Refining a nanobody against an anti-sigma factor antagonist

The target was an anti-sigma factor antagonist from Micromonosporaceae.

Target sequence: MTDHSLTVTTRAVGERVAVLTVSGEIDRASREVLATAAADVLEQGRHRLVLDLTGLEFCDSSGLSLFVELHRRTLALAGGLRLGGARPLVATVILATSLDRLLRLHPTADAAVDAALRDD

Starting nanobody, numbered sequentially rather than by an antibody scheme: DVQLQASGGGSVQAGGSLRLSCVASQNPSDFYYMGWYRQVPGSQRERVALIGPGFINYAGSVEGRFTISRDNAKNSIYLQMNNLKPEDSAVYYCRAGGDRDYWGQGTQVTVSS

Modelled complex:
């Protein structure tokens, strides 16, 4: 089957938080699915993003680049980006590239949401 | 605030073993990951071993010789270092990370030929 299938669904939490549930694989061909979903929630005024990565099976350098871009965009809007539930493969790549110094990682999406709601 | 206290460093002959401990002020599983880094003077701090949900990661230079483990009941992680080599000599630092990044004070490991 095609390896560039990506599904992103969105839910609102409170006034400021949006959770984007990501399933499948992120690469150069599929990253726009996530980028578009994120842009939509940012335009709606929800600037605290949580990516639920529990269903994310693969993420290449273009996907990591998108995470960094979303981090910067959310900060510019006085919000933030958090990643929850990253599987070992994705987590290993983030750690190996030292992007964990920039990207905020949580064991689960729920933990990331709790942190986003408490963010000052 | 989170406090990390590393201990267990010391001097040992090549081929020997040491066990490092890092006690955290809260449950290690509250962090996405914890782990060990090391630094020799004049170099950047390098990753040695990390432990997180469903994963353990080692630097290639220590794989097979070092083992990281976690004891949530004691709020601790450990680094068992076997078959030590002179190039393992460094100050070893404990790190806890995820949402925020925390570092302990270092513990010196010296391996003599």
């Amino acid at each position: 089957m095609t390896d560039h299938s990506l599904t992103v669904t969105t839910r609102a939490v409170g006034e400021r938080v949006a959770v984007l549930t990501v399933s499948g694989e992120i690469d150069r061909a599929s990253r726009e699915v996530l980028a578009t979903a994120a842009a939509d929630v940012l335009e709606q005024g929800r600037h605290r993003l949580v990516l639920d990565l529990t269903g994310l099976e693969f993420c290449d350098s273009s996907g990591l680049s998108l995470f960094v871009e979303l981090h910067r965009r959310t900060l510019a809007l006085a919000g933030g980006l958090r990643l929850g539930g990253a599987r070992p493969l994705v987590a290993t790549v983030i750690l190996a590239t030292s992007l964990d110094r920039l990207l905020r990682l949580h064991p689960t999406a729920d933990a990331a949401v709790d942190a986003a709601l408490r963010d000052d | 605030d989170v406090q990390l206290q590393a201990s267990g460093g010391g001097s040992v002959q090549a081929g020997g073993s040491l066990r490092l401990s890092c006690v955290a002020s809260q449950n290690p599983s509250d962090f996405y990951y914890m782990g060990w880094y090391r630094q020799v003077p004049g170099s950047q701090r390098e990753r040695v071993a990390l432990i997180g949900p469903g994963f353990i990661n080692y630097a290639g230079s220590v794989e097979g010789r070092f083992t990281i483990s976690r004891d949530n009941a004691k709020n601790s992680i450990y680094l068992q270092m076997n078959n030590l080599k002179p190039e393992d000599s460094a100050v070893y630092y404990c790190r806890a990370g995820g949402d925020r990044d925390y570092w302990g004070q270092g513990t010196q490991v010296t391996v003599s030929s």

All structures and outcomes here were computed, and none rests on a binding measurement.

The first step was D99Y in the binder's CDR3. D99 formed a salt bridge with target R82, a backbone hydrogen bond with target L105 and a hydrogen bond with target H106. The predicted result was a large setback. The variant could not be placed reliably on the target, plausibly because tyrosine removed the charge that paired with R82. The starting design remained the baseline.

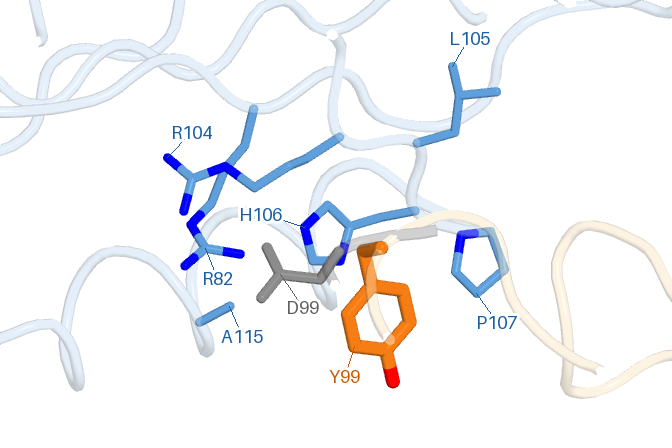
D99Y near target R82, L105 and H106, with the old side chain gray, the new one orange and target residues blue. Throughout, dashed lines are the polar contacts of just the one model drawn; the text goes by what most predictions agree on, which may be fewer bonds.

The next step combined Y32I in CDR1 with D99E. Binder Y32 lay against target A91, L105, H106 and P107 and hydrogen-bonded to the backbone of A86, while binder D99 paired with target R82. The binder bearing both swaps was predicted to stick far worse than the baseline, and both were dropped. No dependable pose emerged. Losing the broad ring or lengthening the acid could each have hurt, and this step could not separate them.

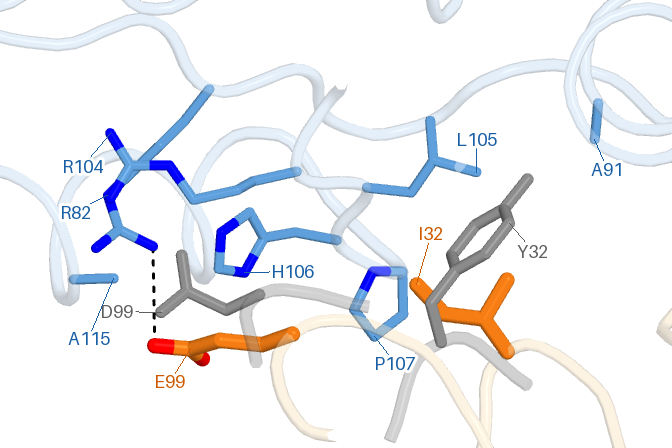
Y32I and D99E among target R82, A91, L105, H106 and P107.

N57S changed a CDR2 residue that only grazed target T92. The variant probably bound about as strongly, so the baseline stood. Serine made no lasting contact, suggesting that this position contributed little at that stage. A new salt bridge between binder D99 and target R104 brought no evident benefit.

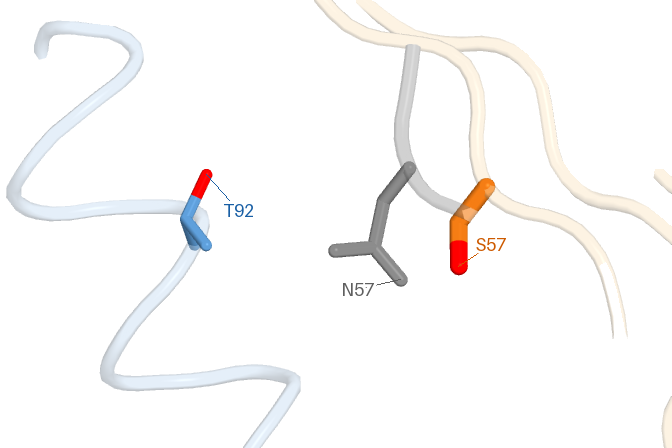
N57S beside target T92.

G54R, also in CDR2, replaced a glycine that brushed target P88. It was predicted to weaken binding and was set aside. The model gave no trustworthy pose, though a long, positive side chain may have been awkward beside a target loop carrying its own arginine, R87.

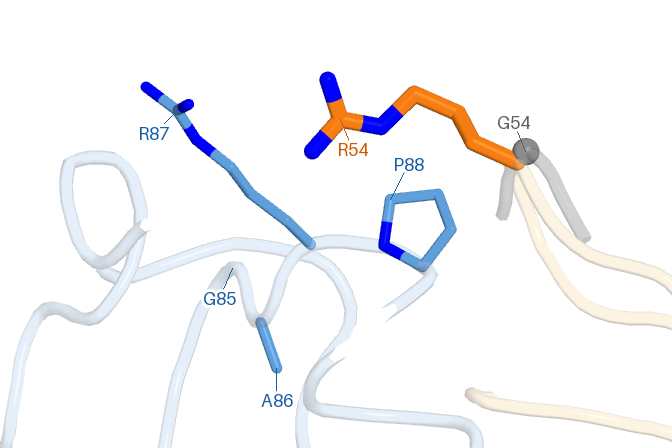
G54R near target A86, R87 and P88.

R95E reversed the charge of a CDR3 residue that formed a salt bridge with target D100. In the prediction this was a neutral change, and it was not kept. Glutamate had no steady contact, but binder R47, in the framework, took over the bridge to D100 while coming close to the like-charged target R101. That substitute partner may explain why the loss was tolerated.

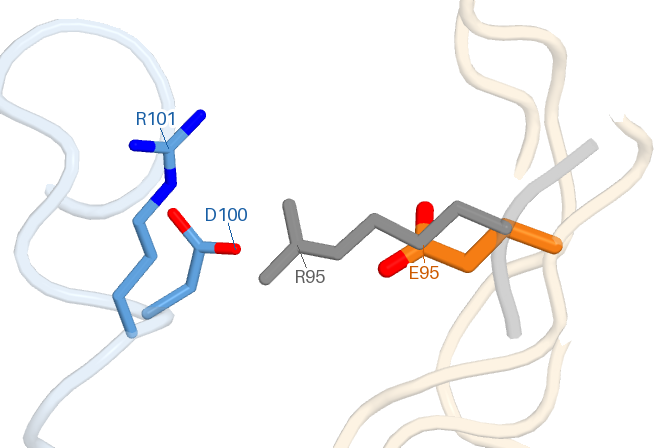
R95E near target D100 and R101.

G98W altered the CDR3 glycine whose backbone hydrogen-bonded to that of target L105. The binder bearing it was expected to stick far worse, and the swap was rejected. Its position on the target was uncertain. Backbone pairing brings two chains close together, which probably left no room for an indole ring.

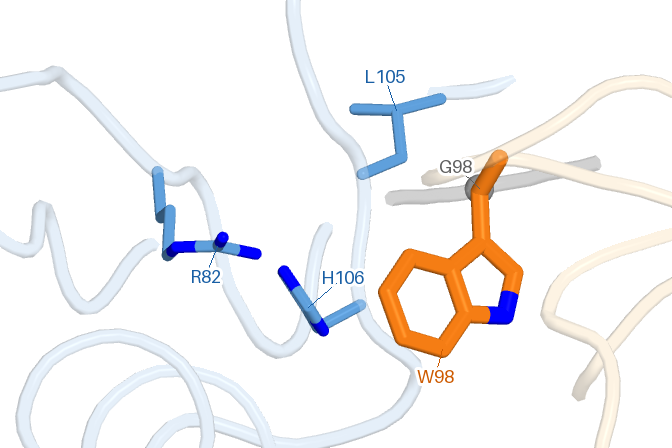
G98W near target R82, L105 and H106.

F55T replaced a CDR2 ring resting on target P88, A91 and L95. The variant probably bound about as strongly as the baseline, which was retained. Threonine hydrogen-bonded to target T92, and binder Y33 shifted its hydrogen bond to the backbone of target D100. Binder L50 lost contact with target L95, and binder D99 lost its backbone bond to target L105. The new polar contacts may have offset these losses.

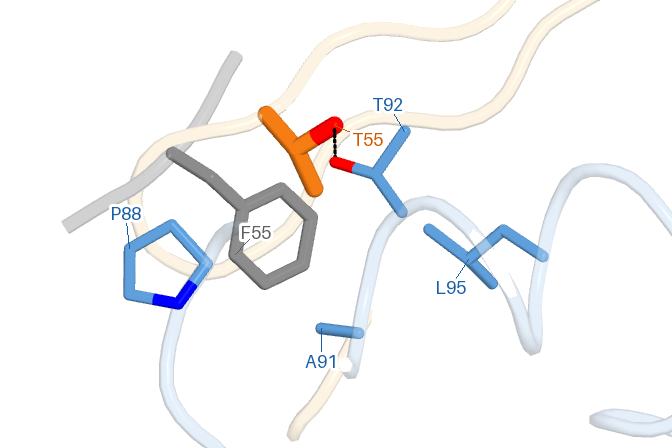
F55T among target P88, A91, T92 and L95.

R95N again removed the binder arginine that paired with target D100. This swap was predicted to strengthen binding and entered the baseline. Asparagine made no persistent contact, binder Y33 and L50 drew away from target L95, and binder R47 again bridged to D100 near target R101. Because R95E had recruited R47 too, that bridge alone did not explain the gain. Perhaps a neutral residue was easier than an acid to accommodate near D100.

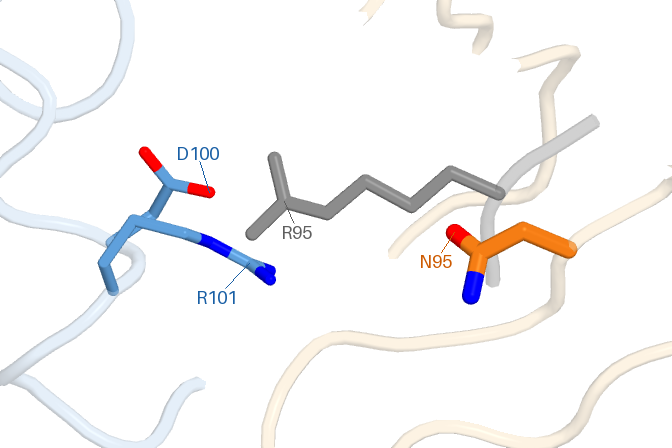
R95N near target D100 and R101.

D99S shortened the binder aspartate, which now lay against target R104 besides engaging R82, L105 and H106. The computed outcome was a setback, so aspartate stayed. Serine kept the backbone bond to L105 and still touched R104 and H106, but lost the R82 salt bridge and the H106 hydrogen bond. Those side-chain interactions therefore seemed to matter.

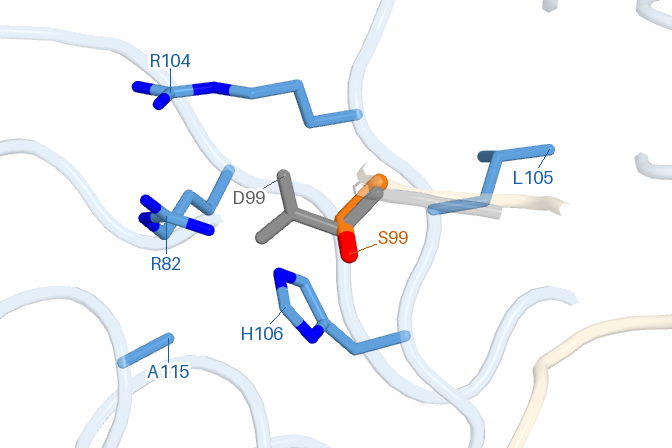
D99S among target R82, R104, L105 and H106.

G98S placed a small side chain on the binder glycine that paired with the backbone of target L105. The binder bearing it was predicted to stick far worse, and glycine was kept. No reliable pose was found. Since serine fared as poorly as tryptophan, the position probably needed either the absence of a side chain or a backbone shape that only glycine adopts easily.

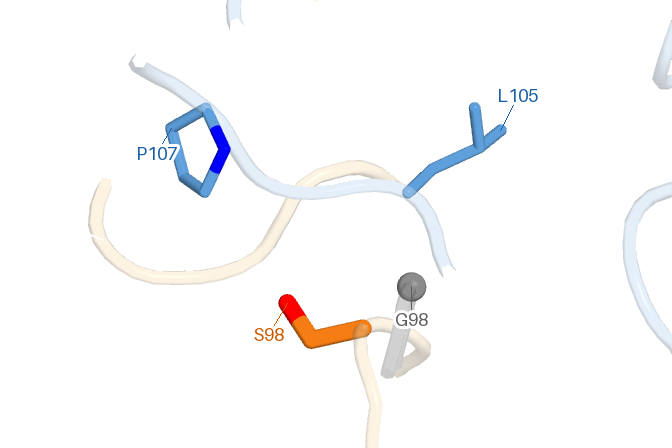
G98S near target L105 and P107.

D99E was then tried alone, on the binder residue linking target R82, R104, L105 and H106. The variant probably bound far less strongly and was discarded. Glutamate kept the R82 salt bridge and touched H106, but lost the R104 contact and the hydrogen bonds to L105 and H106, although binder L50 regained target L95. Charge alone was apparently insufficient: one extra methylene seemed to prevent the side chain and backbone from engaging together.

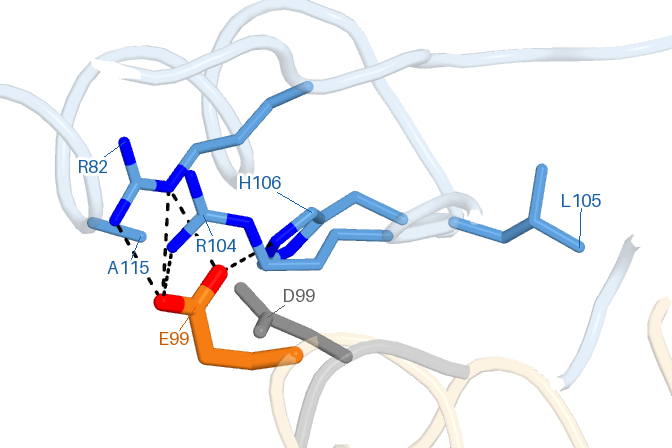
D99E among target R82, R104, L105 and H106.

Y32W enlarged the CDR1 ring that touched target A91, L105 and H106 and hydrogen-bonded to the backbone of A86. It was predicted to strengthen binding and joined R95N in the baseline. Tryptophan gave up the hydrogen bond but also reached target I94 and L95. Binder Y33 and L50 returned to L95, and binder P53 met target P107. The larger ring likely covered this nonpolar surface more completely, outweighing the lost bond.

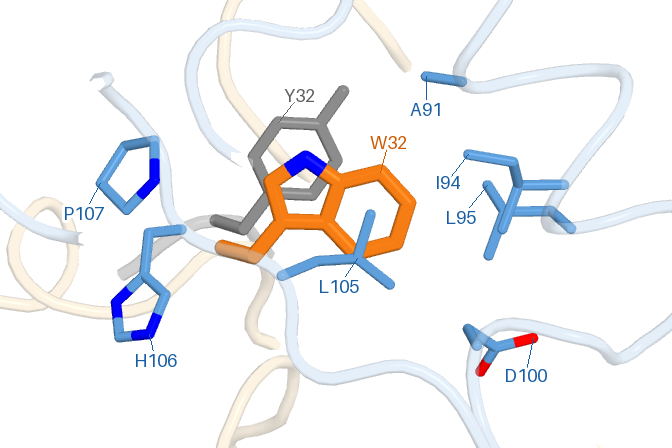
Y32W among target A91, I94, L95, L105 and H106.

The following step paired S29G in CDR1 with D99R. Binder S29 scarcely reached target P107, whereas binder D99 held its contacts with target R82, R104, L105 and H106. The prediction was a large setback, and neither swap was adopted. The pose was unresolved. Placing a positive charge beside two target arginines was the likelier cause, although S29G was never tested separately.

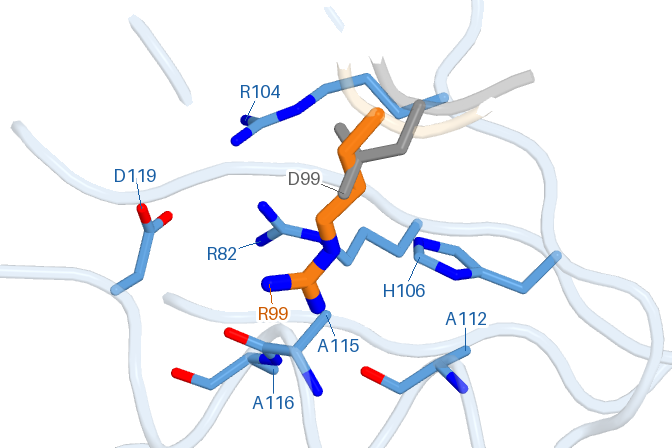
D99R near target R82, R104 and H106, with the variant laid onto the earlier design's pose.

Y33L and F55D were made together. Binder Y33, in CDR1, lay against target L95 and D100 and hydrogen-bonded to the latter, while binder F55 covered target A91 and L95. The binder bearing this pair was expected to stick far worse, leaving the baseline unchanged. It had no convincing pose. Leucine could not supply the hydrogen bond and aspartate brought charge to a nonpolar surface, so either might have been responsible.

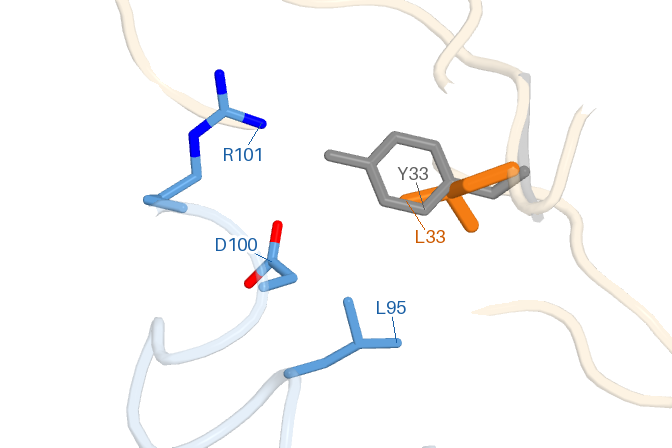
Y33L near target L95, D100 and R101, with the variant laid onto the earlier design's pose.

L50F enlarged a CDR2 leucine that touched target L95. The variant probably bound far less strongly, so leucine remained. Phenylalanine made no stable target contact, while binder W32 gained one with target D100. The rigid ring may have fitted poorly among its neighbours, but the contacts did not explain the size of the decline.

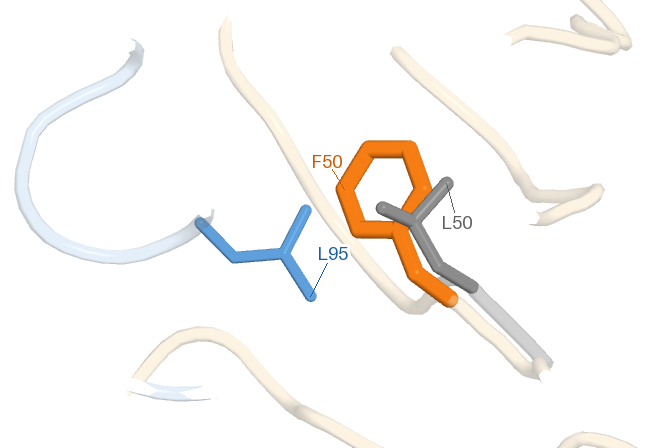
L50F beside target L95.

G54N and N95K came next. Binder G54 lightly touched target P88, and binder N95 had no regular partner. The pair was predicted to strengthen binding, and both entered the baseline. N54 hydrogen-bonded to the backbone of target A86 and rested against P88, while K95 only skimmed target D100. Binder R47 gained contact with target L95 and no longer sat close to target R101. A compact polar residue may have suited position 54 better than arginine had, but neither swap could be credited alone.

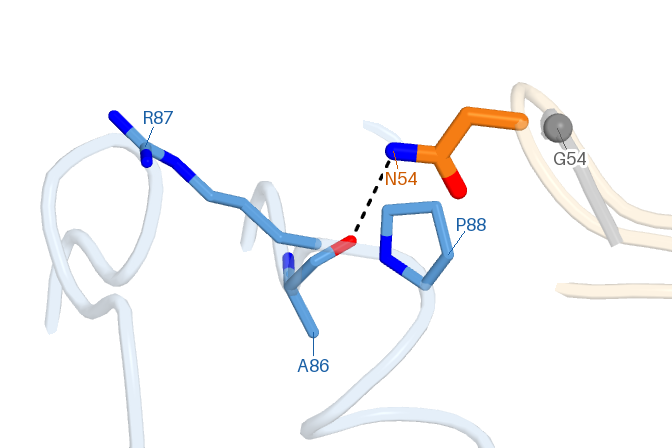
G54N beside target A86, R87 and P88.

Another step combined D30R in CDR1 with the reversion W32Y. Binder D30 made glancing contact with target P107, and binder W32 spanned target A91, I94, L95, L105 and H106. The modelled outcome was a large setback, and both were rejected. R30 found no steady partner. Tyrosine recovered target A86 and P107 but lost I94 and L95. Binder R47 lost its packing on target L95 and its bridge to D100, and binder Y33 no longer lay against D100. This agreed with the earlier preference for tryptophan, though D30R may have contributed.

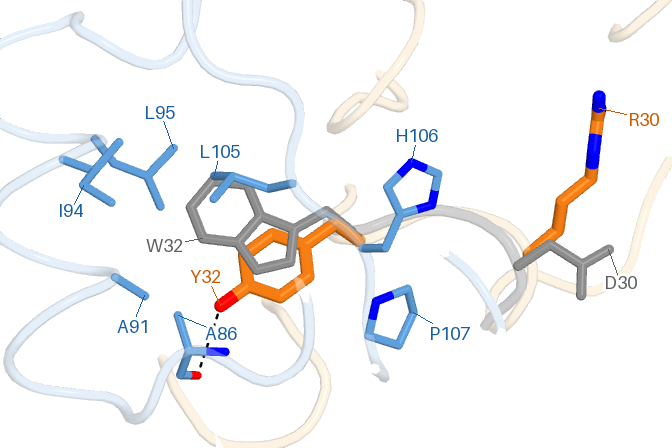
W32Y and D30R, shown with target A86, A91, I94, L95 and P107.

D99Y was revisited in the current baseline, where binder D99 still engaged target R82, R104, L105 and H106. The binder bearing it was predicted to stick far worse, and aspartate was retained. This time tyrosine could be seen touching R104 and H106 and keeping the L105 backbone bond, without the R82 bridge or H106 hydrogen bond. Binder W32 gained target D100, but binder R47 lost its bridge there and binder N57 lost a contact with target L95. As with serine, packing apparently could not replace the carboxylate.

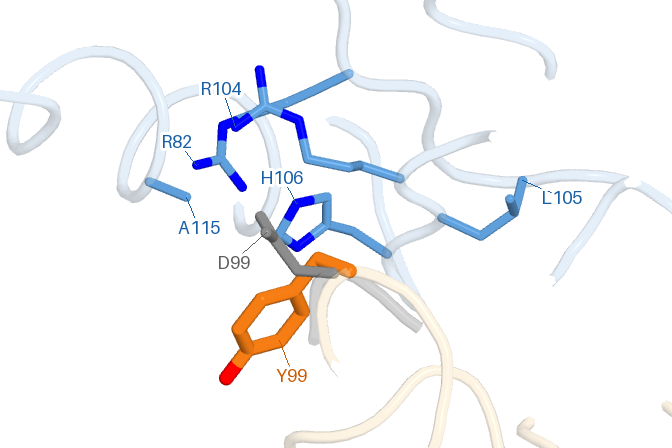
D99Y among target R82, R104, L105 and H106.

F55E put an acid in place of the binder ring covering target A91 and L95. The variant probably bound far less strongly and was not kept. Glutamate still touched both residues, but binder R47, P53 and N54 lost interactions with target L95, P107 and A86, respectively. Since neutral threonine had been tolerated in an earlier baseline, the likely problem was a charge held against nonpolar side chains.

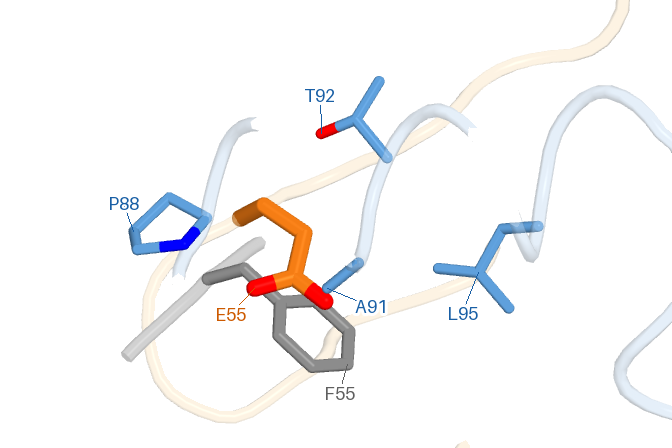
F55E among target P88, A91, T92 and L95.

The best design carried Y32W, G54N and R95K, the last reached by way of asparagine. It had a confidently modelled interface and was predicted to bind far better than the start.

Final sequence: DVQLQASGGGSVQAGGSLRLSCVASQNPSDFWYMGWYRQVPGSQRERVALIGPNFINYAGSVEGRFTISRDNAKNSIYLQMNNLKPEDSAVYYCKAGGDRDYWGQGTQVTVSS

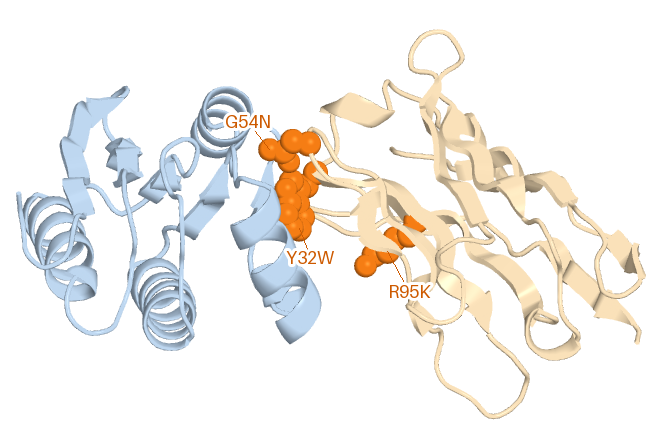
The final complex, with the target pale blue, the binder pale orange and side chains that differ from the start as orange spheres.

The predictions favored a binder that covered the target's nonpolar surface around A91, I94, L95 and L105. Tryptophan at binder position 32 did this best, supported by binder Y33, L50, F55 and N57 around target L95. They also favored a precise CDR3 contact: glycine at 98, followed by aspartate at 99 to pair with target R82 and hydrogen-bond to L105 and H106.

Around that core, the preferred design met target D100 with binder Y33 and R47, and reached the target's A86 backbone with binder N54. Binder position 95 did not need its original salt bridge, and the benefits of K95 and N54 were shown only together. The predictions argued against adding a side chain at binder position 98, changing the length or charge of the acid at 99, or placing phenylalanine at 50, arginine at 54 or an acid at 55.